# Editing a minibinder against a Pandoraea head-tail adaptor protein

A tryptophan on a β-strand marked this site on the head-tail adaptor protein from Pandoraea, together with a phenylalanine and several arginines. Every structure and binding effect described here was predicted by computation, and none was measured.

Target sequence: MEAIVSPAQQRVIDASITGLRSPSDRAVARGWPRAKQVAEFICRQKALAAFDGKLKGVDRVFLGTDDPNSLSLIRSDKLVGTGQARYDGGWRTFSFECLMDPKTAKVTKFLIAMQAVPSV

Starting binder sequence: MREIDRAIARLRALYERLKAAGDRGDYDAVDEIEAEADALVAGFPDGKDPEYQLILDQFDQYLVKINRARRQ

Co-folded model of the target and the binder:
């Protein structure tokens, strides 16, 4: 399915790809579905901070996978999906919503939900 | 050569080693490579460089796949 991005979002994606110094990296990023491009170049910037006060020691995250169903772009204002957070030498699966202003391509809200971790 | 360019080059090399170790089921090598990547990332906690983030994302996705396949 062809995902819809706003002109501002397209400009951020294009600039981000152009800023990749390796031709092969540019080709990889150009080959991503629109939802993955939005995840990497727009939404990911806000993902790490969303764990403040929720999970200690998170030092990096990634959004979505190579499964095209891992991410869904809903119009140009919401990306939903799953991701993984690195913490304490392990990984924690989370779901997220990334809300954006289509006119500015800015993330307006990034919400997470983690799977419950059983006590003991 | 900038420090971030060295970090990117090291991550690419780690990623190639990770794929080879994962393909042969070498858990000890995977653990060593994981530790090297964690140490490298600790030196660049604010890595906003888009190329650094791209290779790190590929590495991390592959690592998670290995860990799921091998911990069963």

The 72-residue binder had three helices, the third lying across target Phe62 and Trp91. Each design was made from, and compared with, the best so far, called the baseline.

## L56Y, D57K, D60E and Q61S

With L56Y, D57K, D60E and Q61S in helix 3, the design ranked far worse and was dropped. Binder Leu56 and Asp60 had contacted target Arg60, while binder Asp57, Asp60 and Gln61 had rested against target Phe62. The variant could not be placed reliably on the target, and no single edit could be blamed.

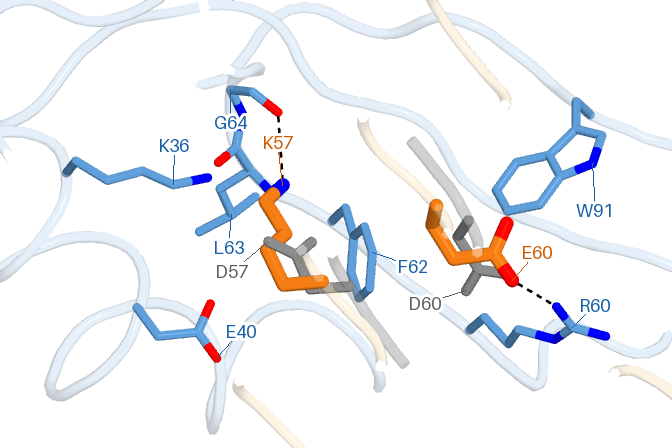
D57K and D60E near target Glu40, Arg60, Phe62 and Trp91, with old side chains gray, new ones orange and target residues blue. In every panel, a dashed line is a polar contact in that particular model; the discussion ignores those that don't recur across predictions.

## V41E and D49E

V41E and D49E together were expected to reduce affinity, so the baseline stood. In helix 2, binder Glu41 replaced valine's packing against target Arg60 with a salt bridge. In the following loop, Glu49 lost the bridge that aspartate had made to target Arg21. Since the charge there was unchanged, side-chain length may have mattered.

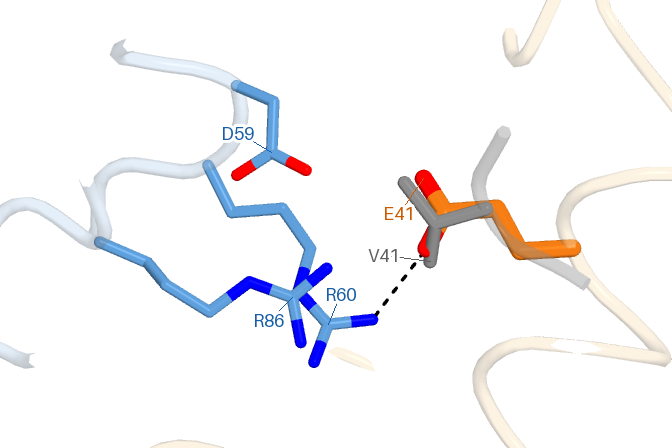
V41E with target Asp59, Arg60 and Arg86.

## D5Q, R12G, E51Y and R68T

The combination of D5Q, R12G, E51Y and R68T ranked far worse and was discarded. Binder Asp5 and Arg12, in helix 1, had formed salt bridges with target Arg21 and Asp25, respectively, and binder Glu51 had hydrogen-bonded to the backbone of target Arg21 and Ser22. Removing these neighbouring attachments together may explain why no credible binding arrangement emerged.

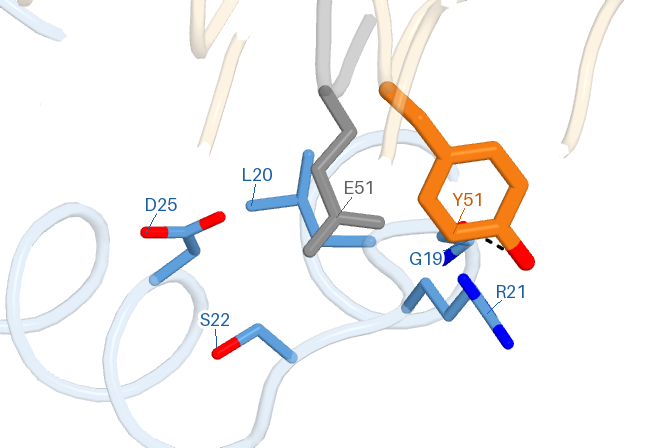
E51Y with target Leu20, Arg21, Ser22 and Asp25.

## E34R, G43E, D57S and N67Q

E34R, G43E, D57S and N67Q left the ranking about the same and were not kept. Binder Ser57 hydrogen-bonded to target Glu40, where aspartate had brought like charges together. Reversing the charge at binder position 34, however, removed a salt bridge to target Arg86. Gains and losses may have cancelled.

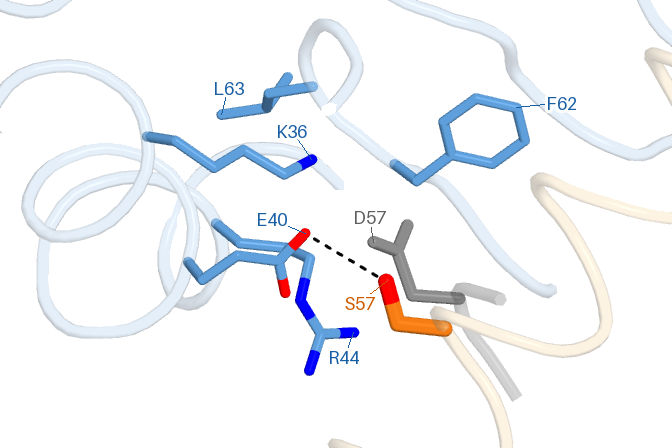
D57S with target Lys36, Glu40, Arg44 and Phe62.

## I4V and Q61E

The pair I4V and Q61E was expected to enhance affinity, and this design became the baseline. In helix 3, binder Glu61 kept glutamine's packing against target Phe62, gave up that against Thr65, and gained a salt bridge to target Lys36. The attraction plausibly outweighed repulsion from target Glu40. Binder position 4 made no lasting contact before or after, so Q61E was the likelier cause, although it was not tested alone.

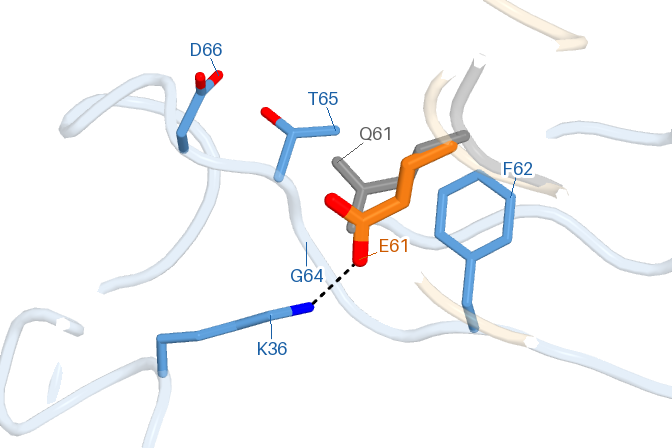
Q61E with target Lys36, Phe62 and Thr65.

## R12K and D57T

R12K with D57T made little difference to the ranking, and the baseline stayed. Binder Lys12 preserved arginine's salt bridge to target Asp25. In this baseline, binder Asp57 lay near the like charge of target Glu40 but also bridged to target Arg44 and touched Phe62. Threonine exchanged all this for a hydrogen bond to Glu40, apparently an even trade.

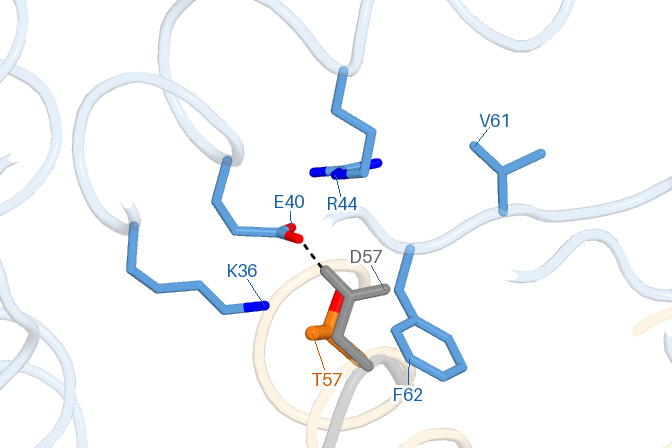
D57T with target Glu40, Arg44 and Phe62.

## R12K and E51S

A design carrying R12K and E51S ranked worse and was set aside. Binder Lys12 again paired with target Asp25. Near the start of helix 3, binder Ser51 still held target Arg21 but lost glutamate's contacts with target Leu20, Ser22 and Asp25. Serine was probably too short to span this patch.

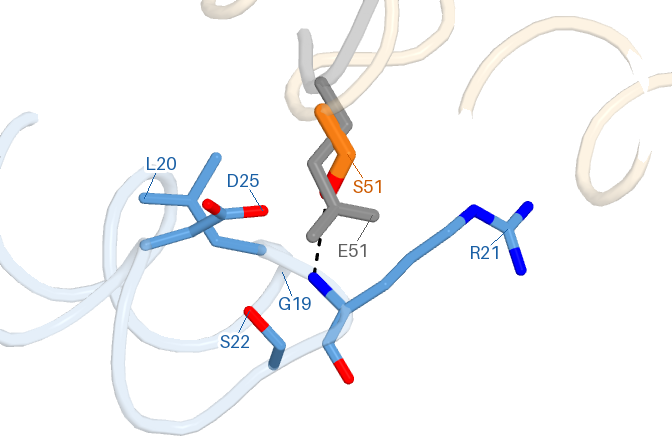
E51S with target Leu20, Arg21, Ser22 and Asp25.

## I8V, Q53E, D57T and N67L

Together, I8V, Q53E, D57T and N67L ranked better and were all carried into the baseline. Binder Glu53 turned a hydrogen bond with target Arg44 into a salt bridge, and binder Thr57 hydrogen-bonded to target Glu40. Binder Leu67 packed against target Val120, whereas asparagine had only grazed target Trp91. Binder position 8 remained peripheral.

D57T had brought no gain alongside R12K. Here Glu53 may have taken over the pairing with target Arg44, letting threonine relieve repulsion at little cost, but the contributions were not separated.

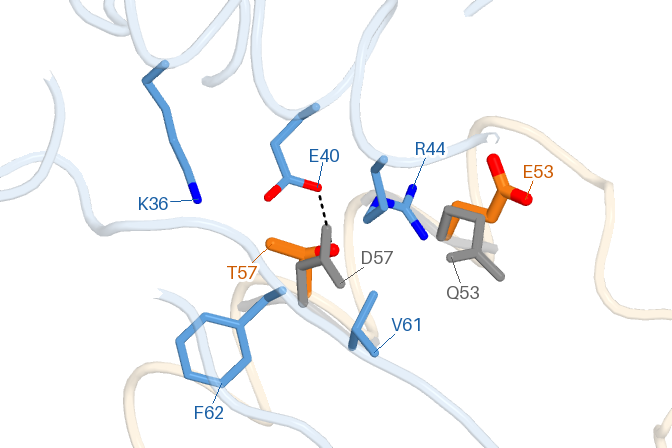
D57T and Q53E with target Glu40, Arg44 and Phe62.

## D49Q and R71E

Reduced affinity was expected from D49Q and R71E, and neither was retained. The binder's neutral Gln49 lost the salt bridge to target Arg21. At the end of helix 3, binder Arg71 had donated a hydrogen bond to the backbone of target Pro118, which glutamate could not do. Either loss could have contributed.

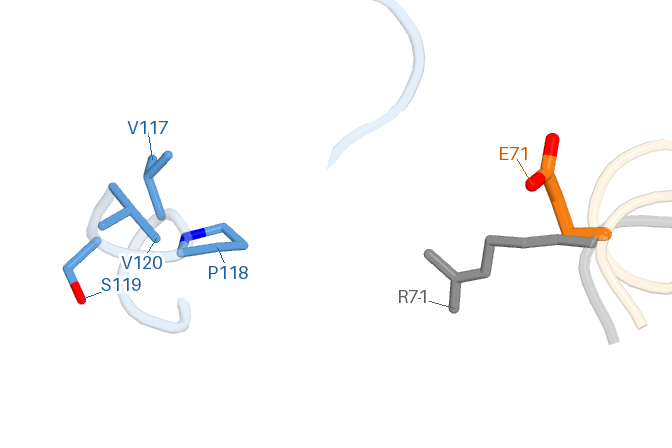
R71E with target Pro118, Ser119 and Val120.

## R12K, L56I, V64A and R68N

After R12K, L56I, V64A and R68N, the design ranked far worse, leaving the baseline in place. Binder Lys12 and Ile56 maintained their predecessors' contacts. Binder Ala64 still touched target Phe62 but no longer reached Gln84 or Trp91, and binder Asn68 lost arginine's hydrogen bond to target Thr93. Thinner coverage of the target's strands was a likely explanation.

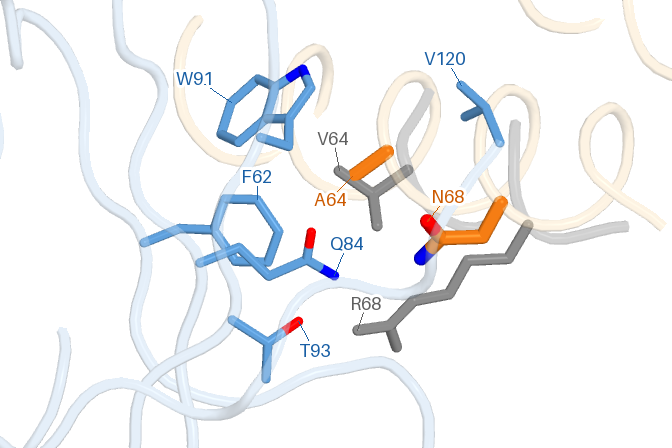
V64A and R68N with target Phe62, Gln84, Trp91 and Thr93.

## R12K and P50L

R12K and P50L were expected to leave affinity essentially unchanged and were not adopted. Binder Pro50, at the start of helix 3, had only brushed target Gly19 and Leu20. Leucine reached target Ser16 without evident benefit, while binder Lys12 once more kept the bridge to target Asp25.

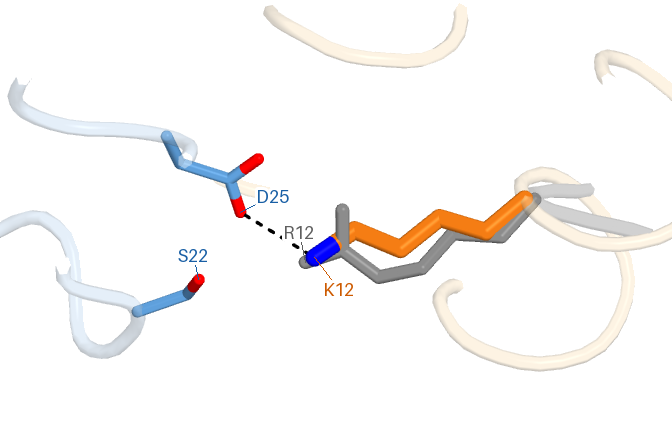
R12K with target Ser22 and Asp25.

## D38A, E51K, L54S and L63F

The design with D38A, E51K, L54S and L63F ranked far worse and was dropped. Binder Asp38 had bridged target Arg60 and Arg86, binder Leu54 had nestled against target Leu20 and Trp32, and binder Leu63 had touched target Trp91. Losing an acid and a hydrophobic contact while reversing binder Glu51's charge beside target Arg21 was plausibly too disruptive, though the modelled complex was too uncertain to show this.

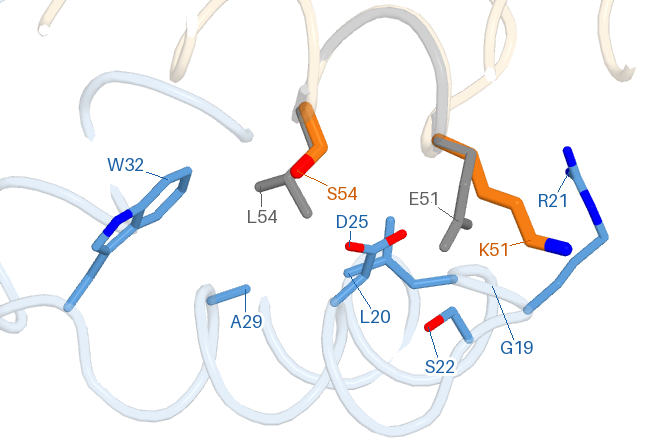
E51K and L54S, with the variant laid onto the baseline's pose, near target Leu20, Arg21, Asp25 and Trp32.

## D49S and D60L

D49S and D60L were expected to reduce affinity greatly, so the baseline held. Binder Leu60 still packed against target Arg60, Phe62 and Trp91 but could not reproduce aspartate's salt bridge to that arginine. Binder Ser49 also lost the bridge to target Arg21. Packing alone seemed unable to make up for the missing charges.

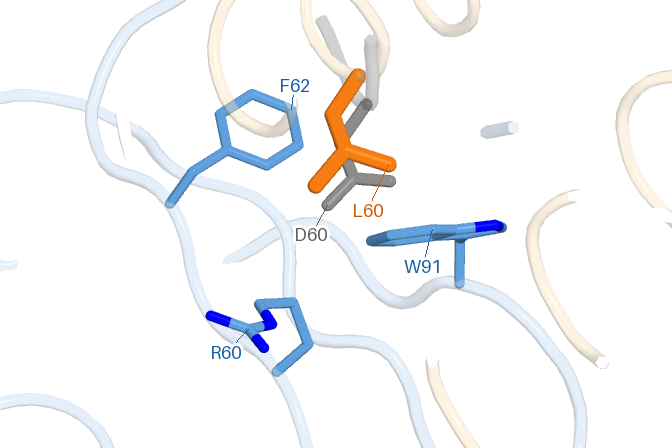
D60L with target Arg60, Phe62 and Trp91.

## R12P and E51P

Introducing R12P and E51P gave a design that ranked worse and was not kept. Neither proline made steady contact, ending these positions' hold on target Arg21, Ser22 and Asp25. The binder adopted a different pose, with its Tyr52 against target Glu40, Phe41 and Arg44. Proline lacks a backbone amide hydrogen and may also have disturbed helix 1.

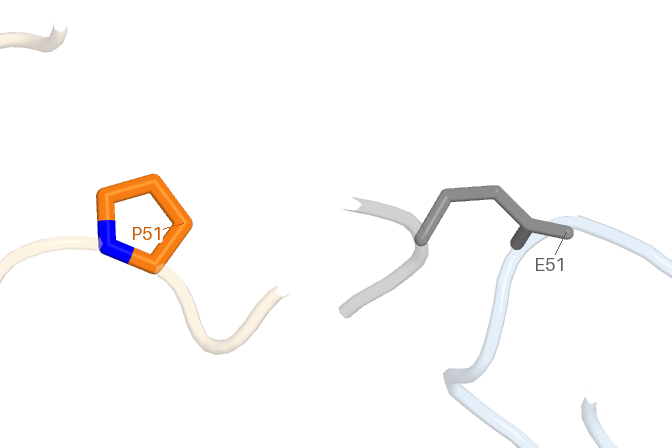
E51P, with the old binder laid onto the new pose and no target residue near enough to draw.

## R12T, D38Q, D60G and L67F

R12T, D38Q, D60G and L67F ranked far worse as a group and were discarded. Binder Asp38 and Asp60 had supplied the acidic partners of target Arg60, and binder Arg12 had paired with target Asp25. These charges disappeared, and glycine may have loosened helix 3. No dependable placement was available for examining new contacts.

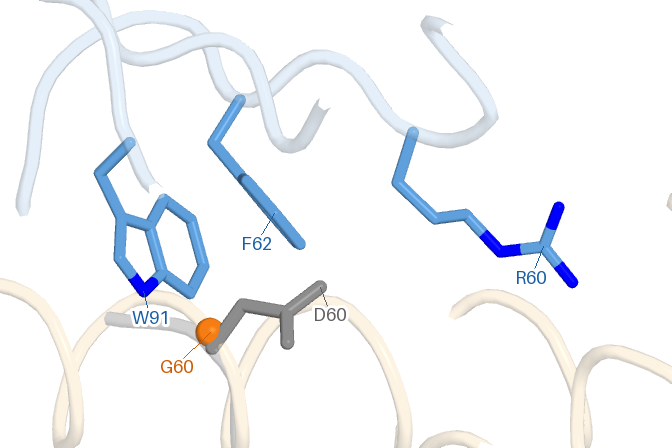
D60G with target Arg60, Phe62 and Trp91.

## V41K, D60E, E61K and R71M

A large reduction in affinity was expected from V41K, D60E, E61K and R71M, and the baseline remained. The binder's position became uncertain, but the earlier contacts suggested repulsion: lysines replaced binder Val41 beside target Arg60 and binder Glu61 beside target Lys36. Methionine also lacked the donor group that binder Arg71 had offered target Pro118.

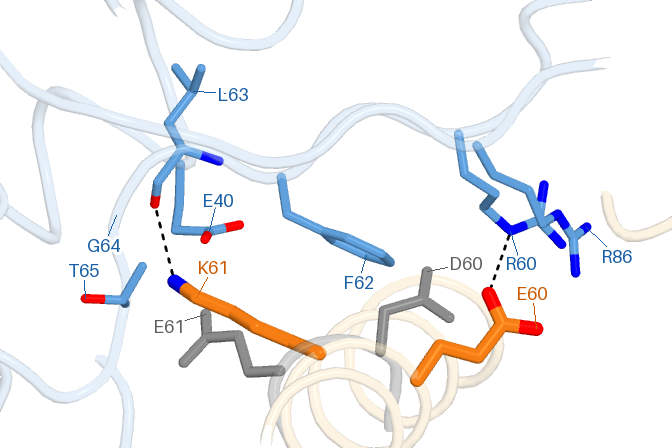
E61K and D60E with target Glu40, Arg60, Phe62 and Arg86.

## The final design and what the target wants

The best design overall carried I4V, I8V, Q53E, D57T, Q61E and N67L. It ranked better than the start, and its interface was predicted with confidence.

Final binder sequence: MREVDRAVARLRALYERLKAAGDRGDYDAVDEIEAEADALVAGFPDGKDPEYELILTQFDEYLVKILRARRQ

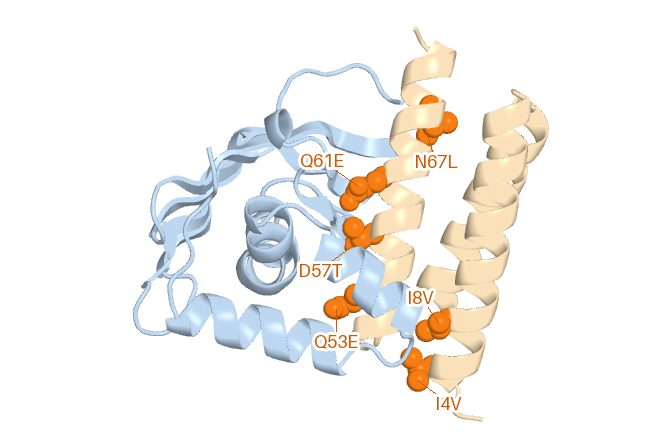
The whole final complex, with the target pale blue, the binder pale orange and side chains that differ from the start as orange spheres.

The predictions favored acidic binder residues facing the target's basic ones: Asp5 and Asp49 at target Arg21, Asp38 and Asp60 at target Arg60, Glu53 at target Arg44, and Glu61 at target Lys36. They also favored binder Glu51 along the target loop containing Ser22. Binder position 12 accepted arginine or lysine, and position 57 accommodated a small hydroxyl side chain facing target Glu40.

Helix 3 carried most of the interface. In the favored arrangement, its Leu54 met target Leu20 and Trp32, its Leu63 and Val64 covered target Trp91, and its Leu67 reached target Val120, while its Arg68 and Arg71 supplied hydrogen bonds.

Because edits always came in groups, these preferences remained inferences. On that evidence, the predictions argued against replacing binder Asp49, Glu51 or Asp60, shrinking binder Leu54 or Val64, and placing lysine opposite the target's positive charges.